Shaping a minibinder against a head-tail adaptor protein

We start with a helical minibinder of 93 residues, modelled against a head-tail adaptor protein from Alphaproteobacteria. It lies along a helix near the target's N-terminus and reaches across to the neighbouring strands and loops.

The target sequence is: MSFPEVRARLDDAVFRRFGEDATYVSRFGQTIENVRVIRKEPDEEPRFGDSRVIMSTCRLRVRRSQVRDIGENDRFILIEDGAEIEILVTGDPMLNARRTIWTTGAERVDVSR

The starting design is: SAVEKLKSALEEAYEDDSPESAERVQDALYEVIASLSREELIEVITEVGEELKKKYGVSSSGLLALSGGADRADFSIVDIFAVAAEELLELLQ

Co-folded model of the target and the binder:
Amino acid sequence: MSFPEVRARLDDAVFRRFGEDATYVSRFGQTIENVRVIRKEPDEEPRFGDSRVIMSTCRLRVRRSQVRDIGENDRFILIEDGAEIEILVTGDPMLNARRTIWTTGAERVDVSR
Amino acid sequence: SAVEKLKSALEEAYEDDSPESAERVQDALYEVIASLSREELIEVITEVGEELKKKYGVSSSGLLALSGGADRADFSIVDIFAVAAEELLELLQ
């Protein structure tokens, strides 16, 4: 089995175990269903700069094989505790060295409606 | 435990680098991923990755070649795991 195949299977295992199901919605209206995302909340959040906003900042990871291009203002729609939430892409999306995983800054924008 | 199985499989693969030992390392890693919390997995992968670098002398140039997508012809399963460990940590952190 080739190294790229081993890496892809390991990535899939991690996304299955620790990811969440989402729908990708581009800023141009394109949708992709059944996308798997991994969220990471920062260890320490800034509190004084964002005190008026009830959004949580996070880092979001998604496989390029599922979402080829990500841009600022794209969105991911998830179900959390039975409620729909929306994650807005806010940072500069970056690919890993193998160009297989997107990492981007993001914010949860719909918190308890 | 799944962690002991992974450590044992890596030791065996270092001593006898074969398709069978590589498969056992992968199976053990899948079991660890499936059974640990995210935080526990980060700790284990960090510790095991550092042990591999120290004990088996995994080289930075070999890691760069694997990151560049080079096929594995001359890489051991231990080298492959060391690179995979860094990427797994990146996904989890």

From the binder's second helix, Leu29, Tyr30 and Ile33 rest against a stretch of the target running from Arg9 to Arg17. From its third, Arg38 and Leu41 meet the target's Phe18. The binder's Leu66, Ile80 and Val83 gather around the target's Phe3, and its fifth helix continues along the surface, with Glu87 among the target's arginines and Leu88, Leu91 and Leu92 on largely hydrophobic ground.

However plausible they look, all the structures and binding effects here are computed predictions, not measurements. Each variant is built on the best design so far, the current lead, and compared with it.

We begin with D27E + E87D, which is predicted to bind better. Binder position 27, in the second helix, has no lasting contact with the target in either form. At position 87, the shorter aspartate keeps the salt bridges to the target's Arg7 and Arg98 and no longer sits close to the negative Asp11. It gives up a hydrogen bond to the target's Asn96, and the binder's Leu66 leaves Phe3. Less charge repulsion could explain the gain, but with two swaps we cannot credit either alone. Both go forward in the current lead.

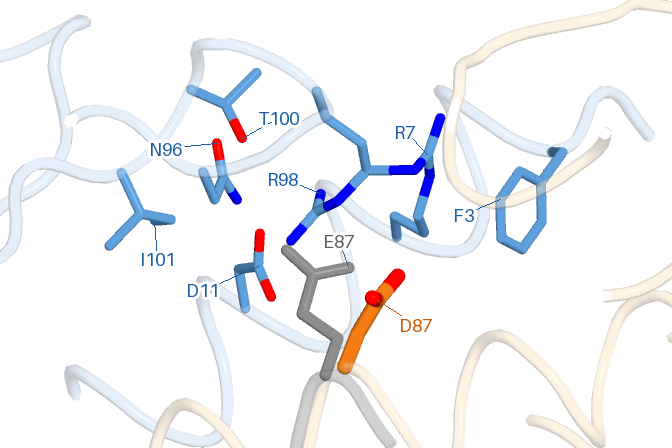
E87D near the target's Arg7, Asp11 and Arg98, with the old side chain in gray, the new one in orange and target residues in blue. The close-ups each come from a single predicted structure, whose polar contacts are dashed; the discussion ignores those that don't recur across predictions.

L29K is predicted to bind far more weakly. Leu29, in the binder's second helix, lies against the target's Leu10, and with lysine there the complex cannot be placed reliably. The likely trouble is a charge brought into a hydrophobic contact, where it would shed water without finding a partner.

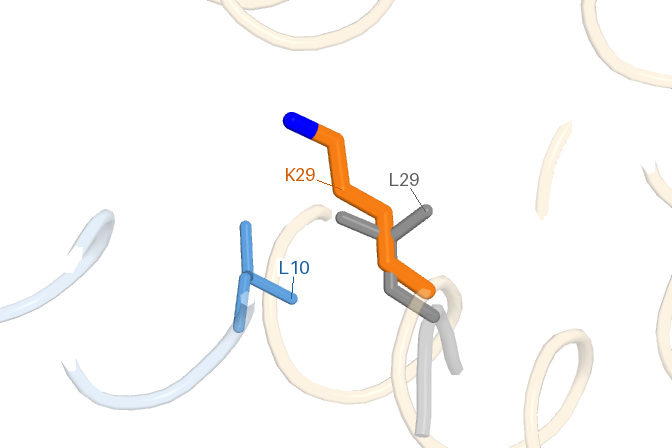
L29K beside the target's Leu10.

With R38V, binding is predicted to weaken sharply. The binder's Arg38 does two jobs, leaning on the target's Phe18 and hydrogen bonding to the backbone of its Arg39. The valine variant has no dependable binding arrangement to inspect, but a short, nonpolar side chain can neither reach as far nor supply that hydrogen bond.

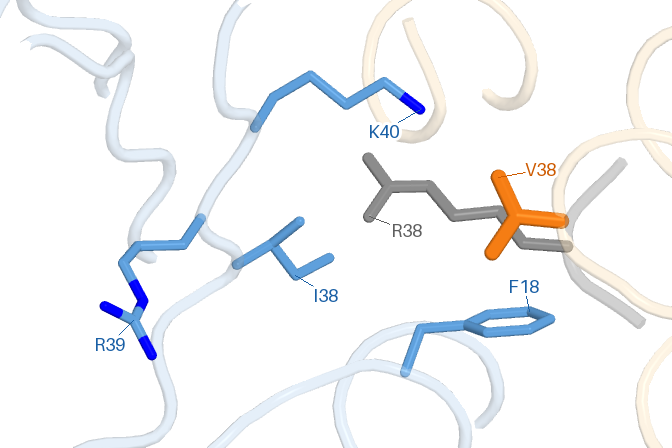
R38V with the target's Phe18, Ile38, Arg39 and Lys40.

At the binder's C-terminus, Q93Y is predicted to bind worse. Gln93 makes a backbone hydrogen bond to the target's Arg59, and with tyrosine the partner becomes Arg61. The aromatic ring adds no packing of its own, and this exchange of partners does not clearly explain the loss.

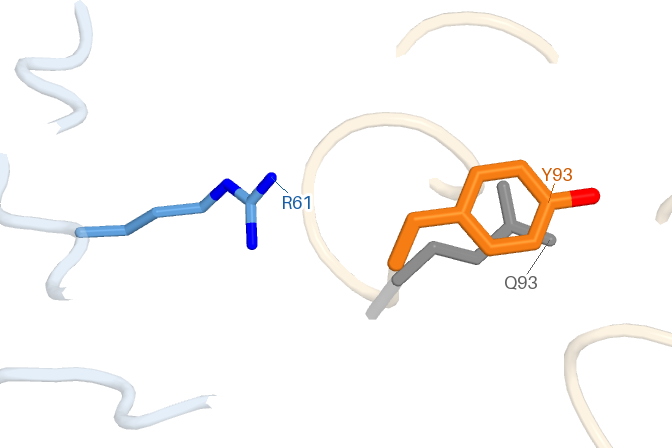
Q93Y near the target's Arg61.

The pair Q26E + I33P is predicted to be strongly deleterious. Both positions are in the binder's second helix. Gln26 only grazes the target's Met1 and Val6, whereas Ile33 lies against Ala13, Val14 and Arg17 and makes a backbone hydrogen bond to that arginine. After the swaps, the binder's position is uncertain. Proline is the natural suspect, since it lacks the amide hydrogen a helix relies on, although this variant does not separate it from the glutamate.

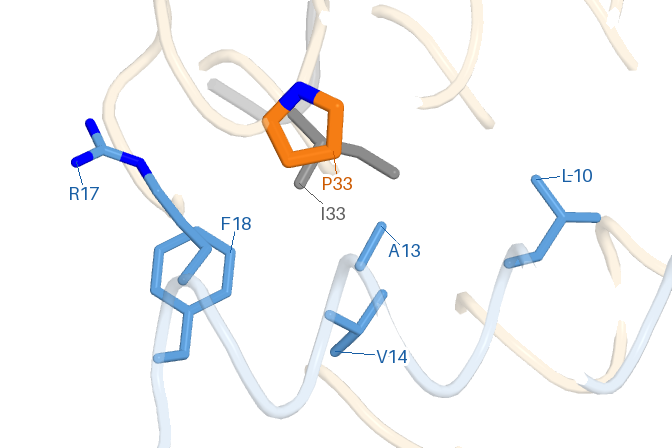
I33P facing the target's Ala13, Val14 and Arg17.

Q26A is predicted to weaken binding. Alanine still brushes the target's Val6 but no longer reaches Met1, and elsewhere the binder's Asp87 stops lying against Arg98. These are small changes, so they offer only a thin explanation for the loss.

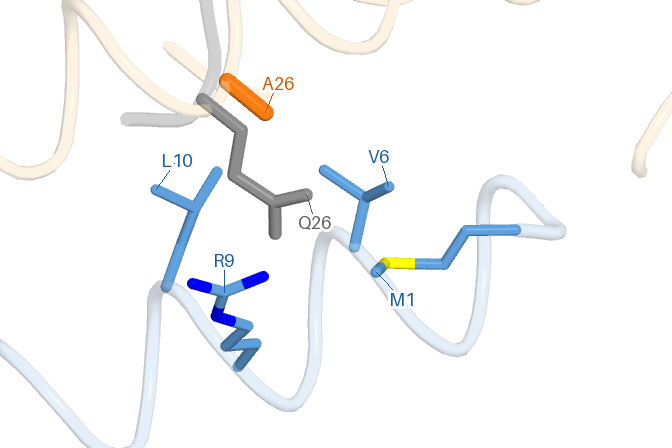
Q26A near the target's Met1, Val6, Arg9 and Leu10.

Next is L92A, predicted to bind much worse. Leu92, at the end of the binder's fifth helix, presses against the target's Phe18. With alanine, no trustworthy complex emerges. A lone methyl group probably leaves too much of that aromatic ring uncovered.

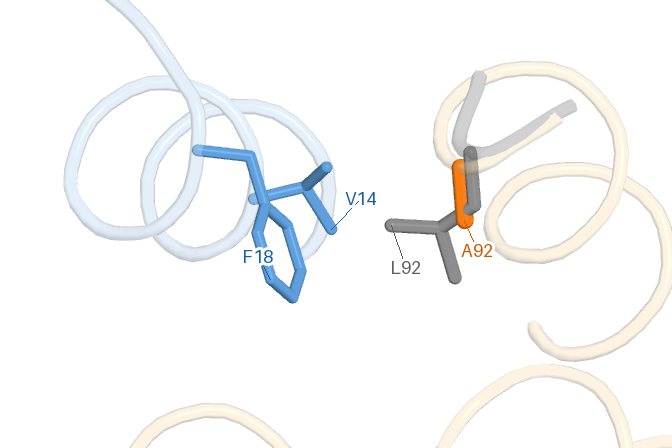
L92A with the target's Val14 and Phe18.

Y30I + L91D is predicted to bind more weakly. The binder's Tyr30 spans the target's Arg9, Leu10 and Ala13, and isoleucine keeps only Ala13. Leu91 fits among the target's Asp11, Val14, Phe15 and Ile101; aspartate abandons that packing for salt bridges to Arg7 and Arg61, and sits near the like charge of Asp11. The binder's Gln26 gains a hydrogen bond to the target backbone at Val6, while its Arg38 loses the one at Arg39. The new salt bridges apparently fail to repay the lost hydrophobic contact, though we cannot divide the cost between the swaps.

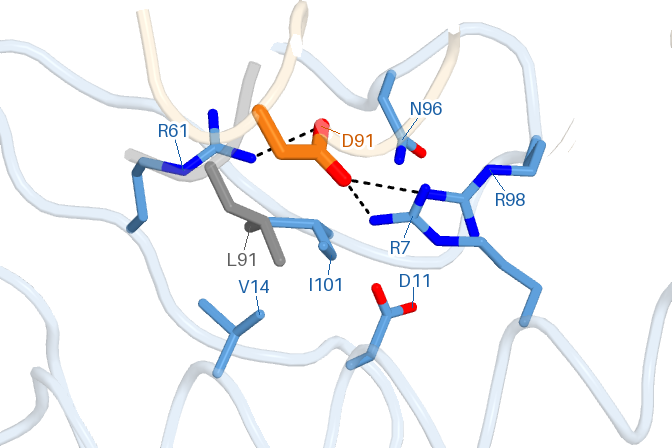
L91D among the target's Arg7, Asp11, Val14, Arg61 and Ile101.

For L36H, the prediction is much weaker binding. Position 36 is in the loop after the binder's second helix, and its backbone hydrogen bond to the target's Arg17 is present with either residue. The contacts therefore do not explain the result. Perhaps the polar ring fits poorly within the binder itself.

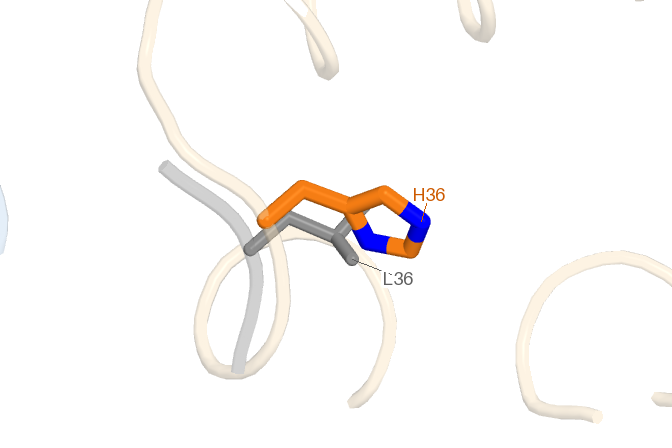
L36H, with no target residue close enough to be drawn.

A34W is also predicted to bind far worse. Ala34, near the end of the binder's second helix, makes only light contact with the target's Arg17. With tryptophan, the modelled binder finds no convincing position. There may simply be no room for so large a ring where the two proteins approach each other.

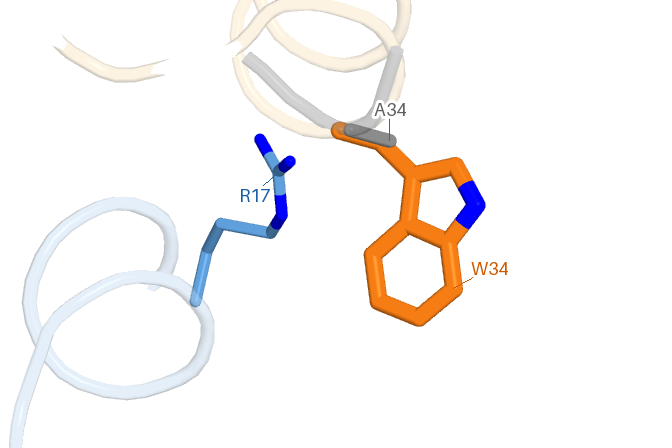
A34W beside the target's Arg17, with the variant laid onto the earlier design's pose.

L88I is predicted to bind much more tightly. In the current lead, this residue of the fifth helix touches the target's Leu10, and isoleucine does the same. The differences appear around it: the binder's Val83 now meets the target's Arg7, and its Leu92 meets Val14. Meanwhile, binder Tyr30 loses its packing with Arg9, and binder Asp87 loses its packing with Arg98 and comes close to Asp11. Moving the side chain's branch nearer the backbone may reseat the helix, and the gain evidently survives that nearby like charge. This variant becomes the current lead.

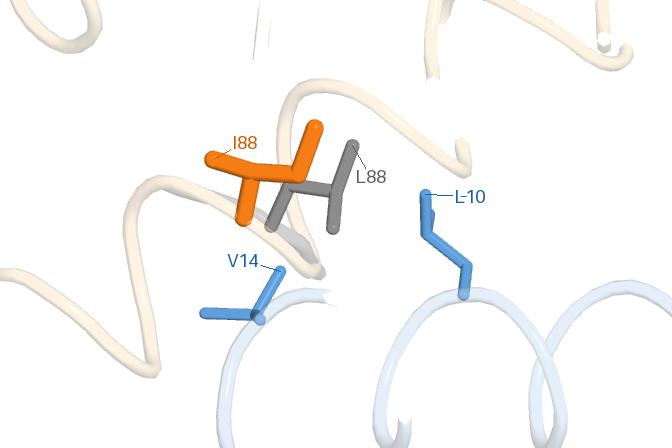
L88I with the target's Leu10 and Val14.

I80W + L91Y, both in the fifth helix, is predicted to be deleterious. Tryptophan extends the contact of position 80 from the target's Phe3 to Val6 and Leu10. Tyrosine at 91 hydrogen bonds to the target's Asp11 and Arg98 and stays against Phe15 and Ile101, but loses Val14 and a backbone hydrogen bond to Arg61. The binder's Gln26 settles against Val6, while its Val83 loses both Phe3 and Arg7. One or both rings may be displacing the helix, so added contacts need not mean a better fit.

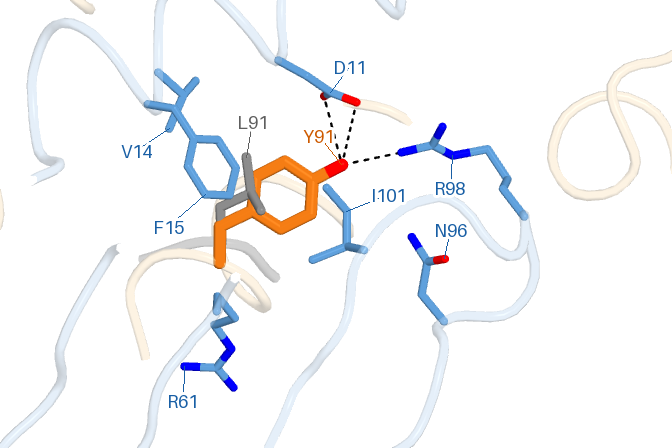
L91Y among the target's Asp11, Val14, Phe15, Arg98 and Ile101.

R38H + A84G is predicted to weaken binding greatly. Histidine keeps the binder's contact with the target's Phe18 but loses the hydrogen bond to the Arg39 backbone. At binder position 84, glycine, like alanine, scarcely reaches the target's Leu10. The missing bond would fit what we saw with valine at 38, but glycine also tends to loosen a helix, and either swap could be responsible.

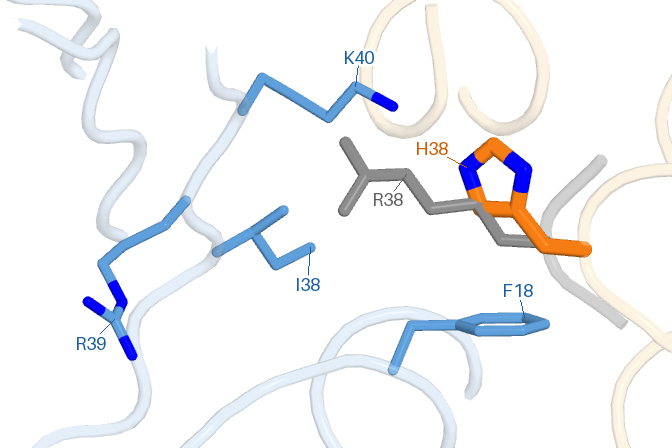
R38H with the target's Phe18, Ile38, Arg39 and Lys40.

T46S is predicted to be neutral. Neither threonine nor serine at this position in the binder's third helix keeps any contact with the target, so removing a methyl group plausibly matters little. The current lead keeps its threonine.

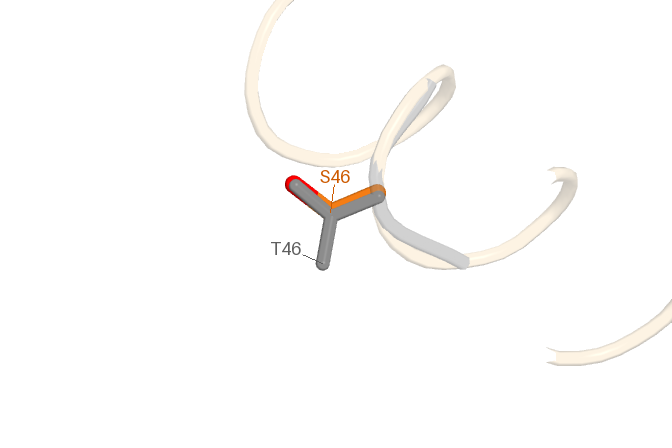
T46S, with no target residue near enough to be drawn.

With D87P, the binder is predicted to bind far more weakly. Proline touches the target's Arg7, but the salt bridges to Arg7 and Arg98 are gone. The binder's Ile80 leaves the target's Phe3, which Phe75 and Asp79 now contact instead, and its Ile88 leaves Leu10. This suggests a double cost, a lost charge and a disturbed helix, which outweighs any relief from no longer facing Asp11 with an acid.

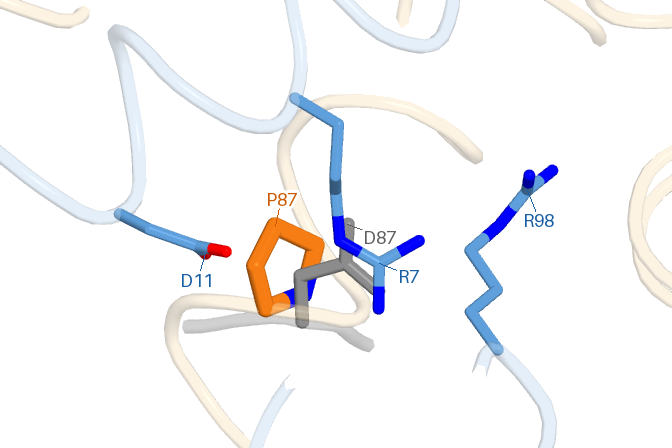
D87P near the target's Arg7, Asp11 and Arg98.

L36A is predicted to bind about as well as the current lead, and is not carried forward. The backbone hydrogen bond to the target's Arg17 remains, and the binder's Leu66 gains one to Arg7. So the leucine side chain seems dispensable, and the earlier histidine probably did harm through what it added.

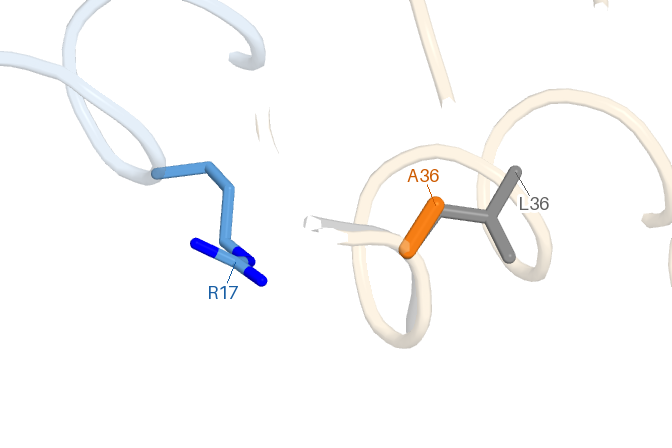
L36A near the target's Arg17.

The combination Q26E + D87E is predicted to bind worse. The binder's Glu26 forms a salt bridge to the target's Arg9, and its Tyr30 regains contact with that arginine. But Glu87 keeps only the bridge to Arg98, losing Arg7 while remaining near Asp11, and the binder's Val83 loses Arg7 too. This agrees with the first variant in favoring aspartate at 87, though neither comparison tests that swap alone.

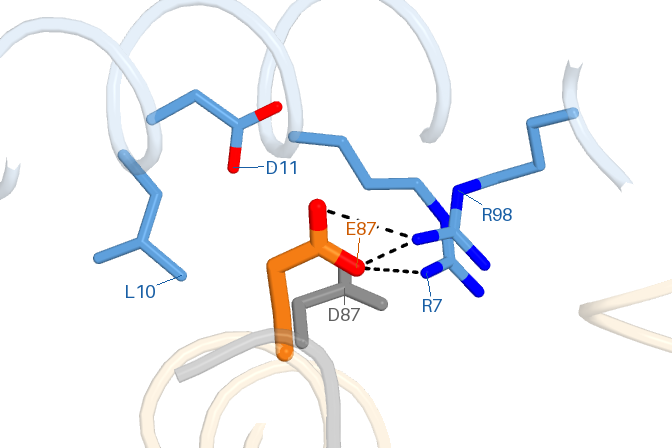
D87E with the target's Arg7, Leu10, Asp11 and Arg98.

A84L is predicted to strengthen binding. Alanine at this point in the binder's fifth helix hardly reaches the target's Leu10, whereas leucine nestles among Phe3, Val6, Arg7 and Leu10. The binder's Ser67 also gains a backbone hydrogen bond to Arg7. Leucine suits a helix and appears to fill a hydrophobic space that alanine left open, and the swap is carried forward.

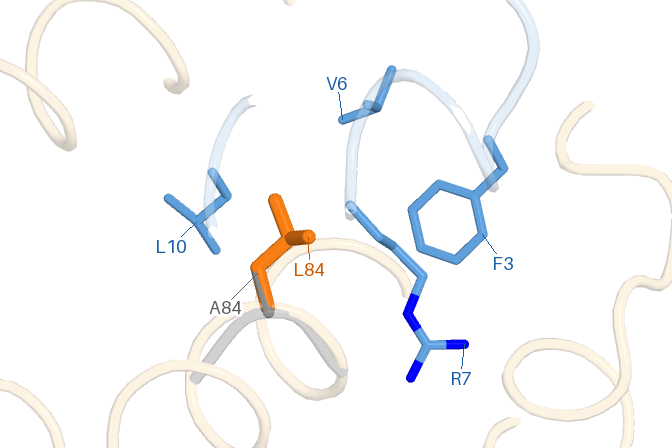
A84L among the target's Phe3, Val6, Arg7 and Leu10.

That variant is the best design overall. It carries D27E + A84L + E87D + L88I, has a confidently modelled interface, and is predicted to bind much better than the starting design.

Its sequence is: SAVEKLKSALEEAYEDDSPESAERVQEALYEVIASLSREELIEVITEVGEELKKKYGVSSSGLLALSGGADRADFSIVDIFAVLAEDILELLQ

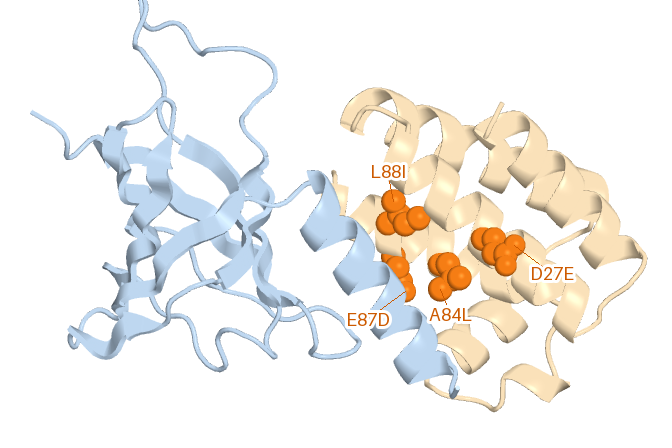
The whole final complex, with the target in pale blue, the binder in pale orange and the side chains that differ from the start as orange spheres.

So what does this target want? The predictions favor well-fitted hydrophobic side chains along its helix, from Phe3 to Phe18. On the binder, the clearest cases are leucine at 84 for the patch around Phe3 and Leu10, leucine at 29 and isoleucine at 88 for Leu10, and leucine at 92 for Val14 and Phe18. Tyr30, Ile33, Ile80 and Leu91 also look worth keeping, though they were only changed in pairs.

Around that core, the predictions favor an acid at binder position 87, probably aspartate, bridging the target's Arg7 and Arg98, and arginine at 38, reaching the target backbone at Arg39. They prefer a small residue at 34, leucine or alanine over histidine at 36, and the original glutamines at 26 and 93. They argue against charges in the hydrophobic contacts, prolines in the interface helices, trimming Leu92, and large rings added simply to touch more of the target.